The target is a DUF1292 domain-containing protein from Paenibacillaceae.

Target sequence: MNITIRNAQLEQVPEPERGYIGKVELVVEGHAEPYEVTLFTKRGKEWDYSLHFLNEPGKEEEILALETLISEDDDMFDRIIDAVWDFYEANEEQSASE

Starting antibody Fv, numbered sequentially along each chain: VH: QVQLVQSGAEVKKPGASVKVSCKAFGYNFTHYAMHWVRQAPGQGLEWVGWINPFFLDTNYAQKFQGRVTMTRDTSISTAYMELSRLRSDDTAVYYCARASPRYKGLDIWGQGTMVTVSS VL: DIQMTQSPSSVSASVGDRVTIACRASESVGSWLNWYQQRPGKAPQLLIYAASRLQSGVPSRFSGSGSGTDFTLTINSLQPEDFATYYCQQSYSDTYTFGGGTKLEIK

Computed backbone of the complex, before any changes:
């Protein structure tokens, strides 16, 4: 399964909930529609996630296959987390240099 | 290769402080939490605490609250653990260890730093 | 803090044997249970995470099971390189805790 991480963002959740919410856009080669993974962590130690179609509903068998991959492949999950931070860091560096 | 390289052995007197460093190689340092675990001679593993090097959040085991400080320098991909008011029962090997974000445990360990506290 | 109790504290076994090591938590930790191997003079190495998931590169003769408070590490067909100390560790709470360790000696 060839997955492209197209975009990511990270926002701090204010009091009283606190924590961080990430959103990652995934494109899977050969799948009908793109996806969004919503990620949550309270302290950056552990992340929970949910998976859904980005805009329009795609094929059920395709999102179920992707869900299985994410839930069972923890190295793939780490890659998704890396993308959240890579995109956030790139935006912070760009803002600081201007 | 992904690895953690720690500073060398330290010999300290009671009441002093020690600062152990842990330099990360081969991965994005700020993307993974860093844990510290110690092991007294002939004893088991004891968790000291962790730092998130991106958010700068920390959490320490209760017995170390007020004596341990975990910091980092992102420009050199290095985490630090400082332990103050040392006692002889702080004599141990101190390990740094990386954790992946999800359920994964401590998947990469440093080689350990022996800290000896004696008068 | 959540106390982790390992048993036995040591075990002696022969190459080819099946060995089981138990770990009990003082309160439920769900599946937030990891297993480590530590060879003499070396840093620990992760074997099992999330109670039953094999870390990359770990031989399939290692397996973990359990949830809640009762967990087991199993080594099927013990090999000479498995001579080490094994630790369980919970990562459920904000403060991690390790079991006391189980020393595996090969006869």
């Amino acid at each position: 399964m060839n997955i492209t991480i197209r975009n990511a963002q990270l926002e701090q959740v204010p009091e009283p909930e606190r924590g961080y919410i990430g959103k990652v856009e995934l494109v899977v080669e050969g799948h009908a529609e793109p996806y969004e993974v919503t990620l949550f962590t309270k302290r950056g130690k552990e992340w929970d996630y949910s998976l859904h179609f980005l805009n329009e509903p795609g094929k059920e068998e395709e999102i179920l296959a992707l869900e299985t991959l994410i839930s069972e492949d923890d190295d793939m999950f780490d890659r998704i987390i890396d993308a959240v931070w890579d995109f956030y860091e790139a935006n912070e560096e760009q803002s600081a240099s201007e | 290769q992904v690895q953690l390289v720690q500073s060398g052995a330290e010999v300290k007197k009671p009441g002093a402080s020690v600062k152990v460093s842990c330099k990360a190689f081969g991965y994005n340092f700020t993307h993974y939490a860093m844990h510290w675990v110690r092991q007294a001679p002939g004893q088991g593993l004891e968790w000291v605490g962790w730092i998130n090097p991106f958010f700068l959040d920390t959490n320490y085991a209760q017995k170390f609250q007020g004596r341990v400080t975990m910091t980092r320098d992102t420009s050199i991909s290095t985490a630090y653990m400082e332990l103050s008011r040392l006692r002889s029962d702080d004599t141990a090997v101190y390990y740094c260890a990386r954790a992946s974000p999800r359920y994964k445990g401590l998947d990469i360990w440093g080689q350990g730093t022996m800290v000896t506290v004696s008068s | 803090d959540i106390q982790m109790t390992q048993s036995p504290s040591s075990v002696s076994a022969s190459v080819g044997d099946r060995v089981t090591i138990a770990c009990r938590a003082s309160e439920s930790v769900g599946s937030w249970l990891n297993w480590y191997q530590q060879r003499p003079g070396k840093a620990p190495q992760l074997l099992i995470y999330a109670a039953s998931r094999l870390q990359s590169g770990v031989p399939s003769r290692f397996s973990g099971s359990g949830s809640g408070t009762d967990f087991t590490l199993t080594i099927n067909s013990l090999q000479p390189e498995d001579f080490a100390t094994y630790y369980c560790q919970q990562s459920y709470s904000d403060t991690y805790t390790f079991g006391g360790g189980t020393k595996l000696e090969i006869k």

All structures and binding outcomes here are computed predictions, not measurements.

The first mutant combines heavy H31K/Y32R/P101K with light S91K. In the starting template, heavy His31 hydrogen-bonds to target Asp82 and Glu89, heavy Tyr32 bonds to Asp82, and heavy Pro101 meets Ile81 and the Trp47 backbone. Light Ser91 only grazes target Lys45 and Glu46. Predicted affinity falls, and no reliable pose emerges. Adding positive charge is apparently not enough on this acidic surface, though no single mutation can be blamed.

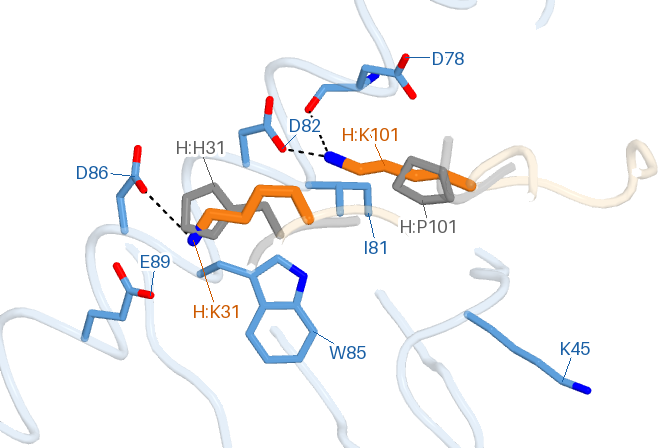
Heavy P101K and H31K near target Ile81, Asp82, Trp85 and Glu89, with old side chains gray, new ones orange and target residues blue. Here and below, any dashes link polar atoms that lie close in one sampled model; the text follows the consensus of the predictions, so the two can differ.

Heavy N52D replaces an asparagine that hydrogen-bonds to the backbone of target Arg43. The mutation lowers predicted affinity. Its pose is uncertain, but aspartate lacks the amide's hydrogen-bond donor, which may matter against the target backbone.

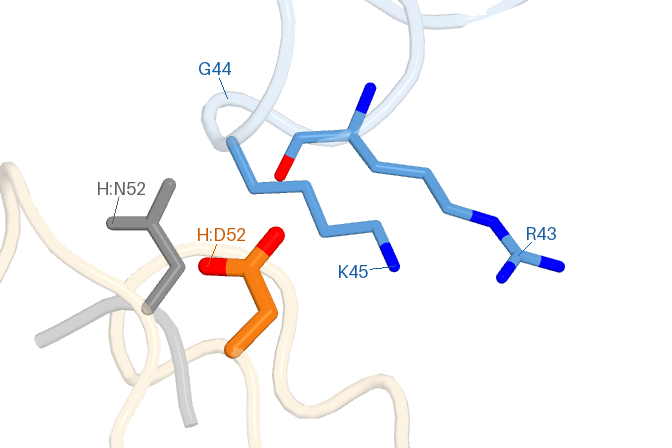
Heavy N52D beside target Arg43, Gly44 and Lys45.

Light Y96F takes the hydroxyl off a ring that rests against target Lys45. Predicted affinity drops, so the template stays. The mutant cannot be placed with confidence, and the tyrosine's packing contact does not explain the loss.

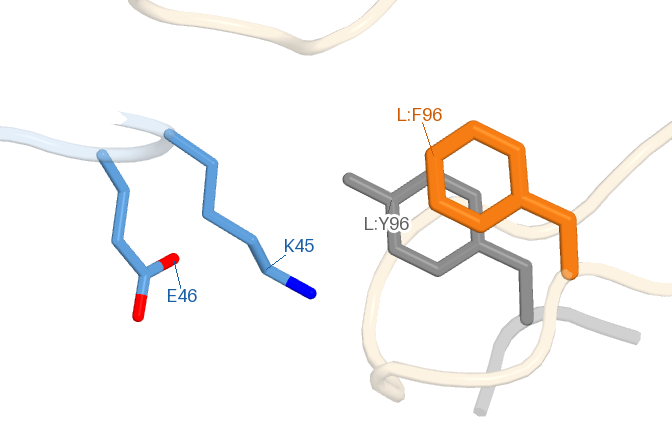
Light Y96F with target Lys45 and Glu46.

Heavy S100R puts a long, basic side chain where serine hydrogen-bonds to target Asp78. Predicted affinity rises, and this mutant becomes the template. The arginine forms salt bridges with target Asp75 and Asp78 and bonds to the Asp74 backbone. Heavy Arg102 and Tyr103 also settle against target Asp74, while heavy Trp50 and Asn52 lose contacts with target Arg43. A guanidinium group that spans several clustered aspartates probably outweighs those losses.

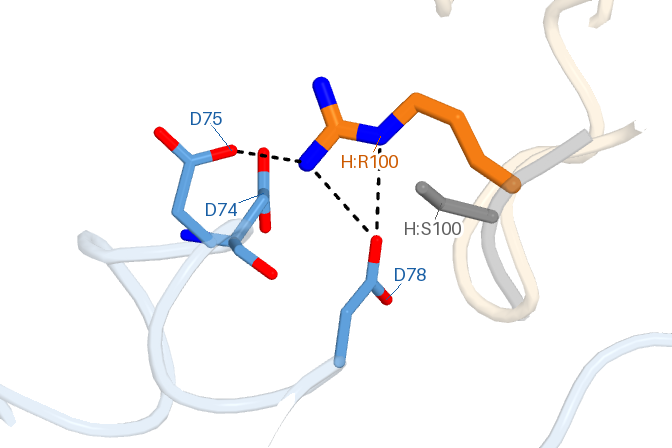
Heavy S100R with target Asp74, Asp75 and Asp78.

Heavy D57G removes a carboxylate that pairs with target Arg43. Predicted affinity falls sharply, with no dependable pose. The missing salt bridge is a likely cause, and glycine may also loosen CDR-H2.

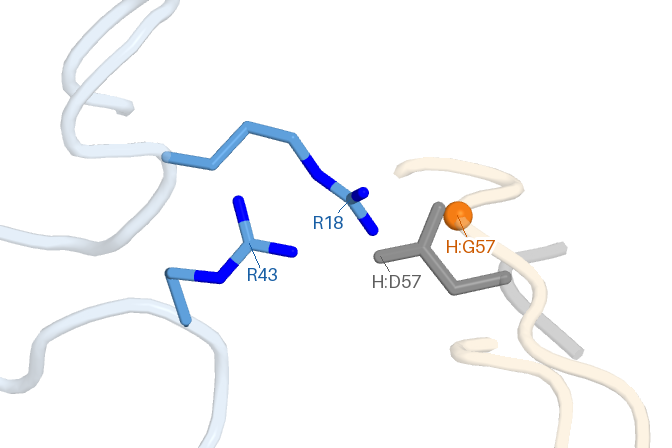
Heavy D57G with target Arg18 and Arg43.

Heavy F55M/R102M/K104W alters three contact residues. Phe55 lies against target Tyr20 and Trp85; Arg102 pairs with target Asp74, rests on Phe77 and bonds to the Ile70 backbone; Lys104 reaches target Gly44 and Lys45. The result is a steep fall in predicted affinity. No trustworthy pose is available, but losing an aromatic ring and two positive charges together could account for it.

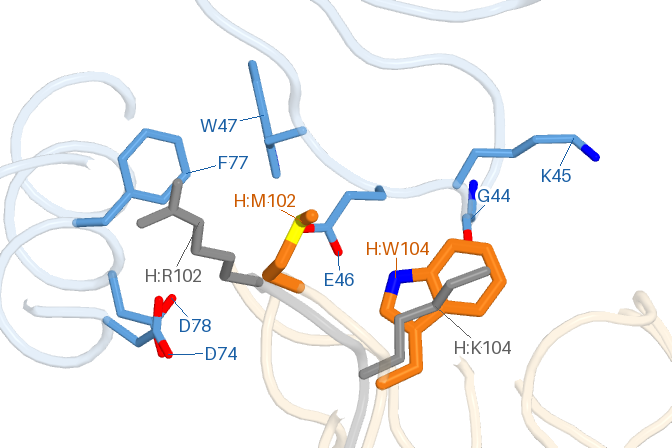
Heavy R102M and K104W, overlaid on the template's pose, with target Gly44, Lys45, Asp74 and Phe77.

Heavy F55W/R102Y comes with light R53L. Heavy Phe55 sits on target Tyr20 and Trp85, and both arginines form salt bridges to target Asp74, with light Arg53 also bonding to the target's Ser71 backbone. Predicted affinity drops far below the template's, and the binding mode is unresolved. Target Asp74 loses two charged partners, a plausible cause, although the bulkier tryptophan may contribute.

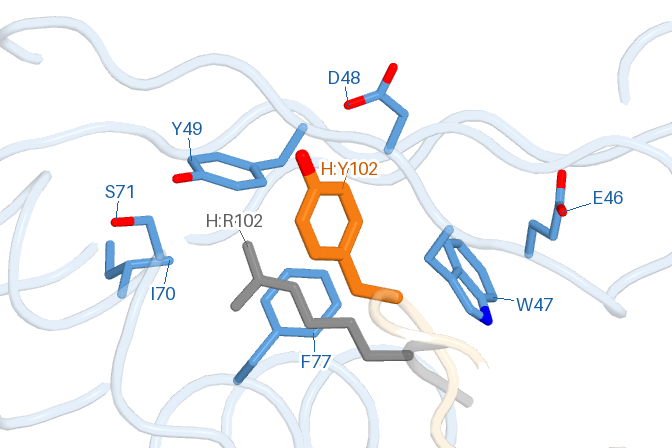
Heavy R102Y among target Trp47, Ile70, Ser71 and Phe77.

Heavy R102T changes only the arginine that contacts target Ile70, Asp74, Phe77 and Asp78. Predicted affinity falls heavily. There is no reliable pose, but threonine seems too short to replace a side chain that supplies packing, a hydrogen bond and a charge at once. Losing this arginine could also explain much of the previous two results.

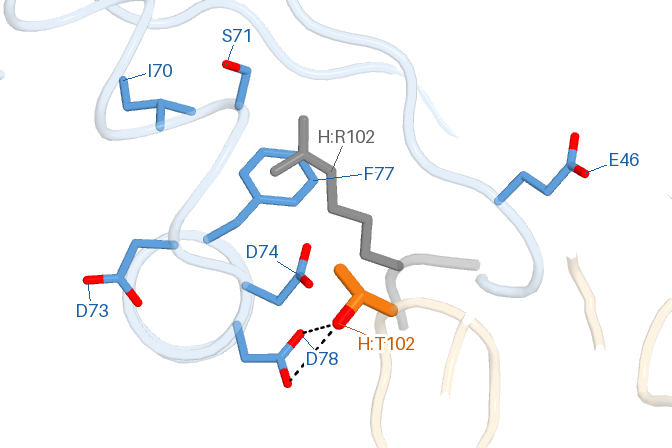
Heavy R102T with target Ile70, Asp74, Phe77 and Asp78.

In heavy F54Y/P101L/K104G, the outgoing phenylalanine touches target Trp85 and Tyr88, the proline Asp78 and Ile81, and the lysine Gly44 and Lys45. Predicted affinity holds about level, and the template is kept. Heavy Tyr54 retains only target Trp85, heavy Leu101 adds packing and a backbone bond with target Trp47, and heavy Gly104 merely brushes target Glu46. Gains and losses may cancel, and the lysine appears dispensable in this combination.

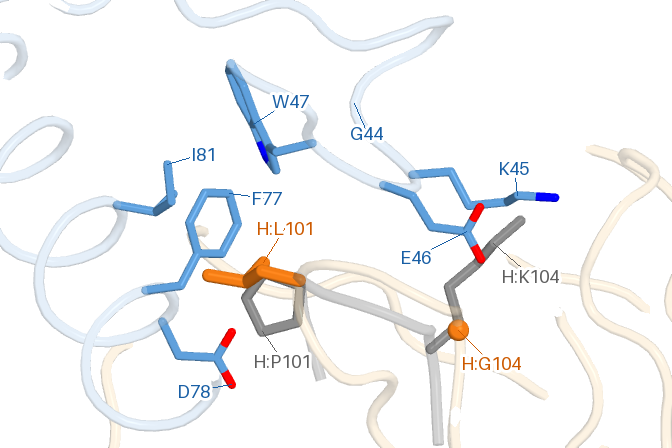
Heavy P101L and K104G with target Lys45, Trp47, Asp78 and Ile81.

Heavy D57G/Y103F is paired with light Y49F. Heavy Asp57 bridges to target Arg43, and both tyrosines lie against target Asp74, the light one also hydrogen-bonding to it. A large fall in predicted affinity follows, without a convincing pose. Heavy D57G is already very costly alone, so the effect of removing the two hydroxyls cannot be separated out.

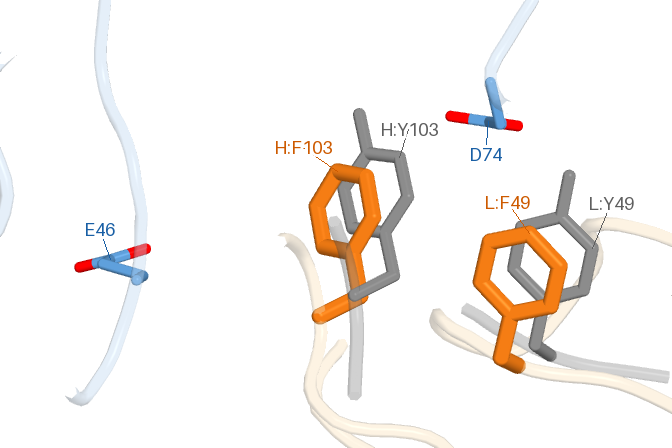
Light Y49F and heavy Y103F with target Glu46 and Asp74.

Another mutant joins heavy F54K/K104G to light W32Y/Q55H. Heavy Phe54 contacts target Trp85 and Tyr88, heavy Lys104 contacts Gly44 and Lys45, and light Trp32 leans on Glu46; light Gln55 has no lasting partner. Predicted affinity goes up, and all four mutations enter the template. Heavy Lys54 still packs against both aromatics and adds a salt bridge to target Glu89, light Tyr32 gains a hydrogen bond to target Glu46, and CDR-H2 recovers contacts with target Arg43. The new polar pairings probably help, though none is tested alone.

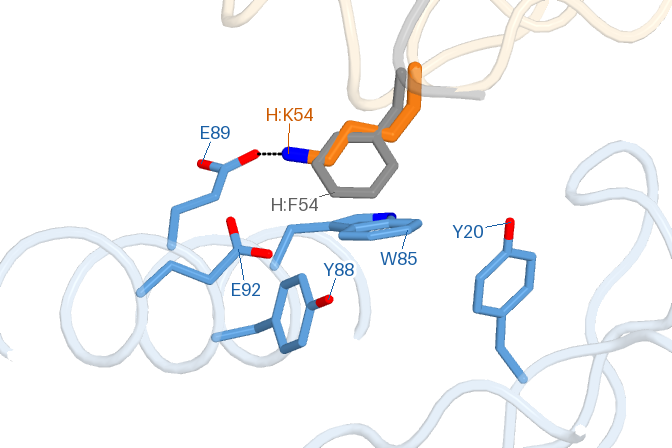
Heavy F54K with target Trp85, Tyr88, Glu89 and Glu92.

Heavy L56G accompanies light S93G/Y96F. The leucine makes no stable contact, the serine's backbone bonds to target Lys45, and the tyrosine now only skims that lysine. Predicted affinity is essentially unchanged, and the mutations are not kept. Light Gly93 preserves the bond, which needs no side chain, and light Phe96 stays marginal. Light Tyr32 loses its bond to target Glu46 without evident net cost.

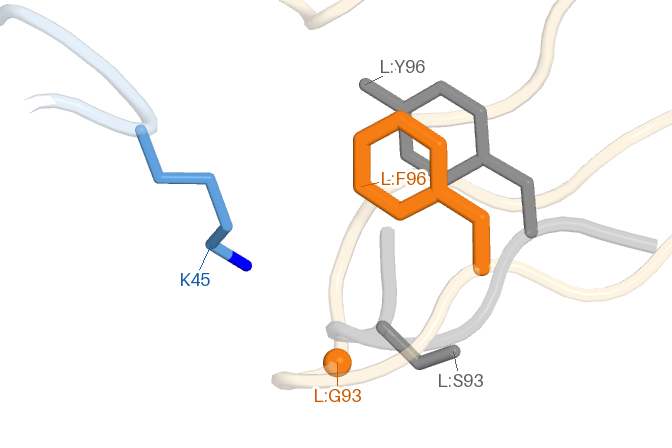
Light S93G and Y96F around target Lys45.

Heavy A33P changes a CDR-H1 alanine that has no persistent contact with the target. Predicted affinity rises, and the proline is carried forward. Its ring packs against target Lys45, whose long aliphatic stem suits a nonpolar neighbor. Proline may also stiffen the loop in a useful shape.

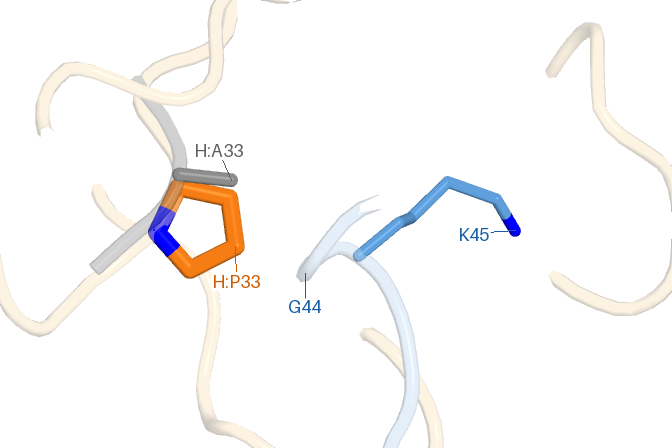
Heavy A33P beside target Gly44 and Lys45.

Light Y96F returns alone, in a template where the tyrosine scarcely reaches target Lys45. This time predicted affinity stays about the same, and the tyrosine remains. Phenylalanine does pack against the lysine, but to no clear benefit. Given the fall in the starting design, the cost of this mutation seems to depend on its surroundings.

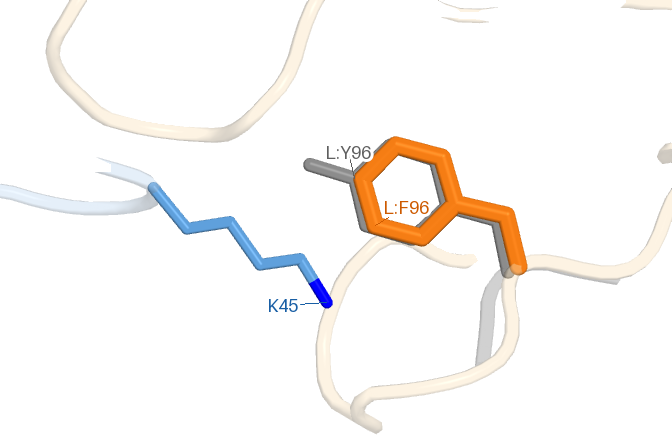
Light Y96F next to target Lys45.

Heavy F55S/R100T/G104L replaces the ring lying on target Tyr20, Trp85 and Tyr88, the arginine engaging Asp74, Asp75 and Asp78, and the glycine near Glu46. Predicted affinity plunges. Heavy Ser55 has no stable contact and heavy Thr100 only grazes target Lys45, while heavy Leu104 packs against target Lys45 and Glu46. That added packing probably cannot repay the lost aromatic contacts and salt bridges.

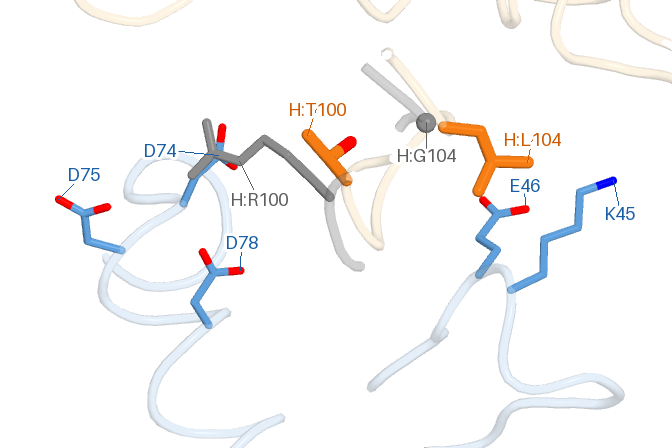
Heavy R100T and G104L with target Lys45, Glu46, Asp75 and Asp78.

Heavy K54H/G105A is combined with light Y96F. Heavy Lys54 rests on target Trp85 and Tyr88 and here pairs with Glu89 and Glu92; heavy Gly105 has no regular contact, and light Tyr96 hardly meets target Lys45. Predicted affinity climbs, making this the template. Heavy His54 packs against target Trp85, Tyr88 and Glu89 without the salt bridges, light Phe96 closes onto target Lys45, and heavy Ala105 gains no partner. Since light Y96F alone is neutral in this background, the heavy mutations probably matter, perhaps through ring packing or a less flexible CDR-H3.

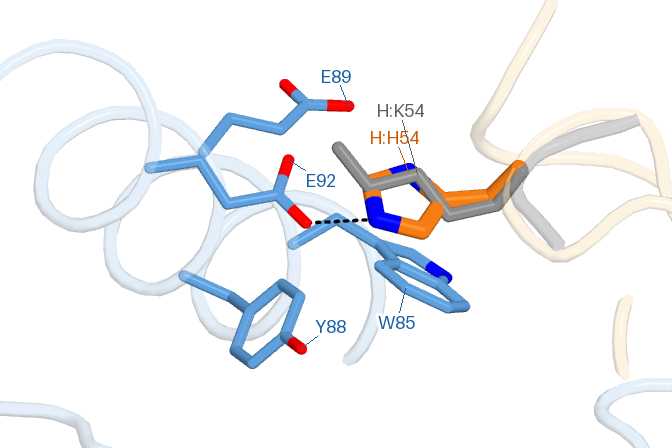
Heavy K54H with target Trp85, Tyr88, Glu89 and Glu92.

Heavy H31R replaces a histidine that hydrogen-bonds to target Asp82 and Glu89 and lies against Trp85. Predicted affinity falls, and the histidine stays. Arginine forms salt bridges with target Asp82, Asp86 and Glu89, but heavy Thr30, His54 and Phe55 lose contacts with target Glu89, Tyr88 and Trp85, respectively. The longer side chain may win its ion pairs by disturbing the fit along this helix.

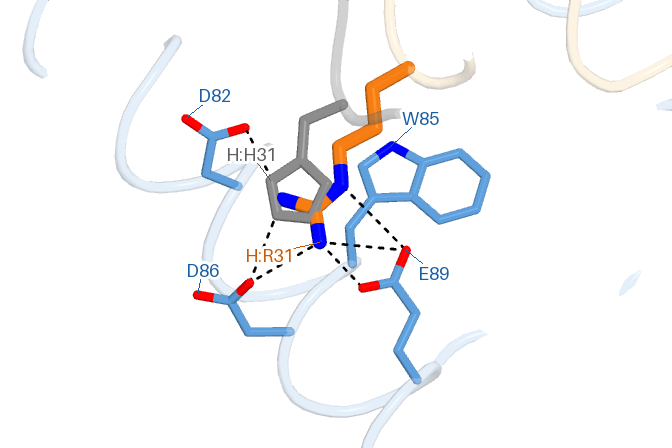
Heavy H31R with target Asp82, Trp85, Asp86 and Glu89.

The best design carries heavy A33P/F54H/S100R/K104G/G105A and light W32Y/Q55H/Y96F. Its predicted affinity is far above that of the start, and its interface is modelled with confidence.

Final sequence: VH: QVQLVQSGAEVKKPGASVKVSCKAFGYNFTHYPMHWVRQAPGQGLEWVGWINPHFLDTNYAQKFQGRVTMTRDTSISTAYMELSRLRSDDTAVYYCARARPRYGALDIWGQGTMVTVSS VL: DIQMTQSPSSVSASVGDRVTIACRASESVGSYLNWYQQRPGKAPQLLIYAASRLHSGVPSRFSGSGSGTDFTLTINSLQPEDFATYYCQQSYSDTFTFGGGTKLEIK

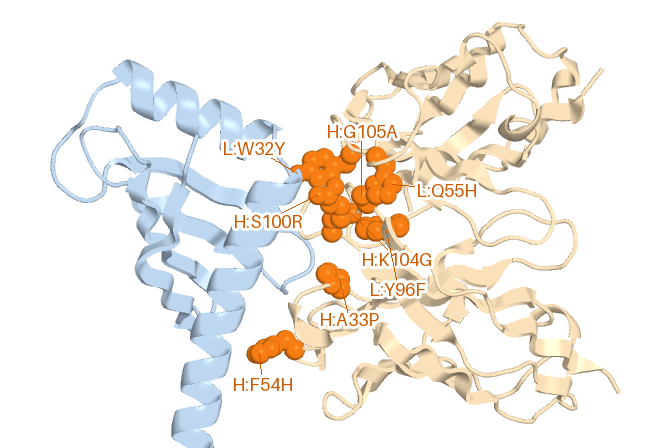
The whole final complex, with the target pale blue, the binder pale orange and side chains that differ from the start as orange spheres.

The predictions favor arginines at the target's Asp74, Asp75 and Asp78 cluster. Single mutations support heavy Arg100 and Arg102, and light Arg53 and Tyr49 add bonds to target Asp74. Around target Trp85 they favor rings: histidines at heavy 31 and 54, which also meet target Glu89, and phenylalanine at heavy 55, although positions 54 and 55 change only in combinations. At the target loop from Arg43 to Trp47, they favor an amide at heavy 52, an acid at heavy 57 and proline at heavy 33, with light Tyr32 bonding to target Glu46. Glycine appears tolerated at heavy 56, heavy 104 and light 93.

The predictions disfavor replacing the CDR-H3 arginines with neutral residues, removing heavy Asp57 or making heavy Asn52 acidic. They also disfavor indiscriminate positive charge: at heavy 31, a histidine that fits does better than an arginine with more salt bridges.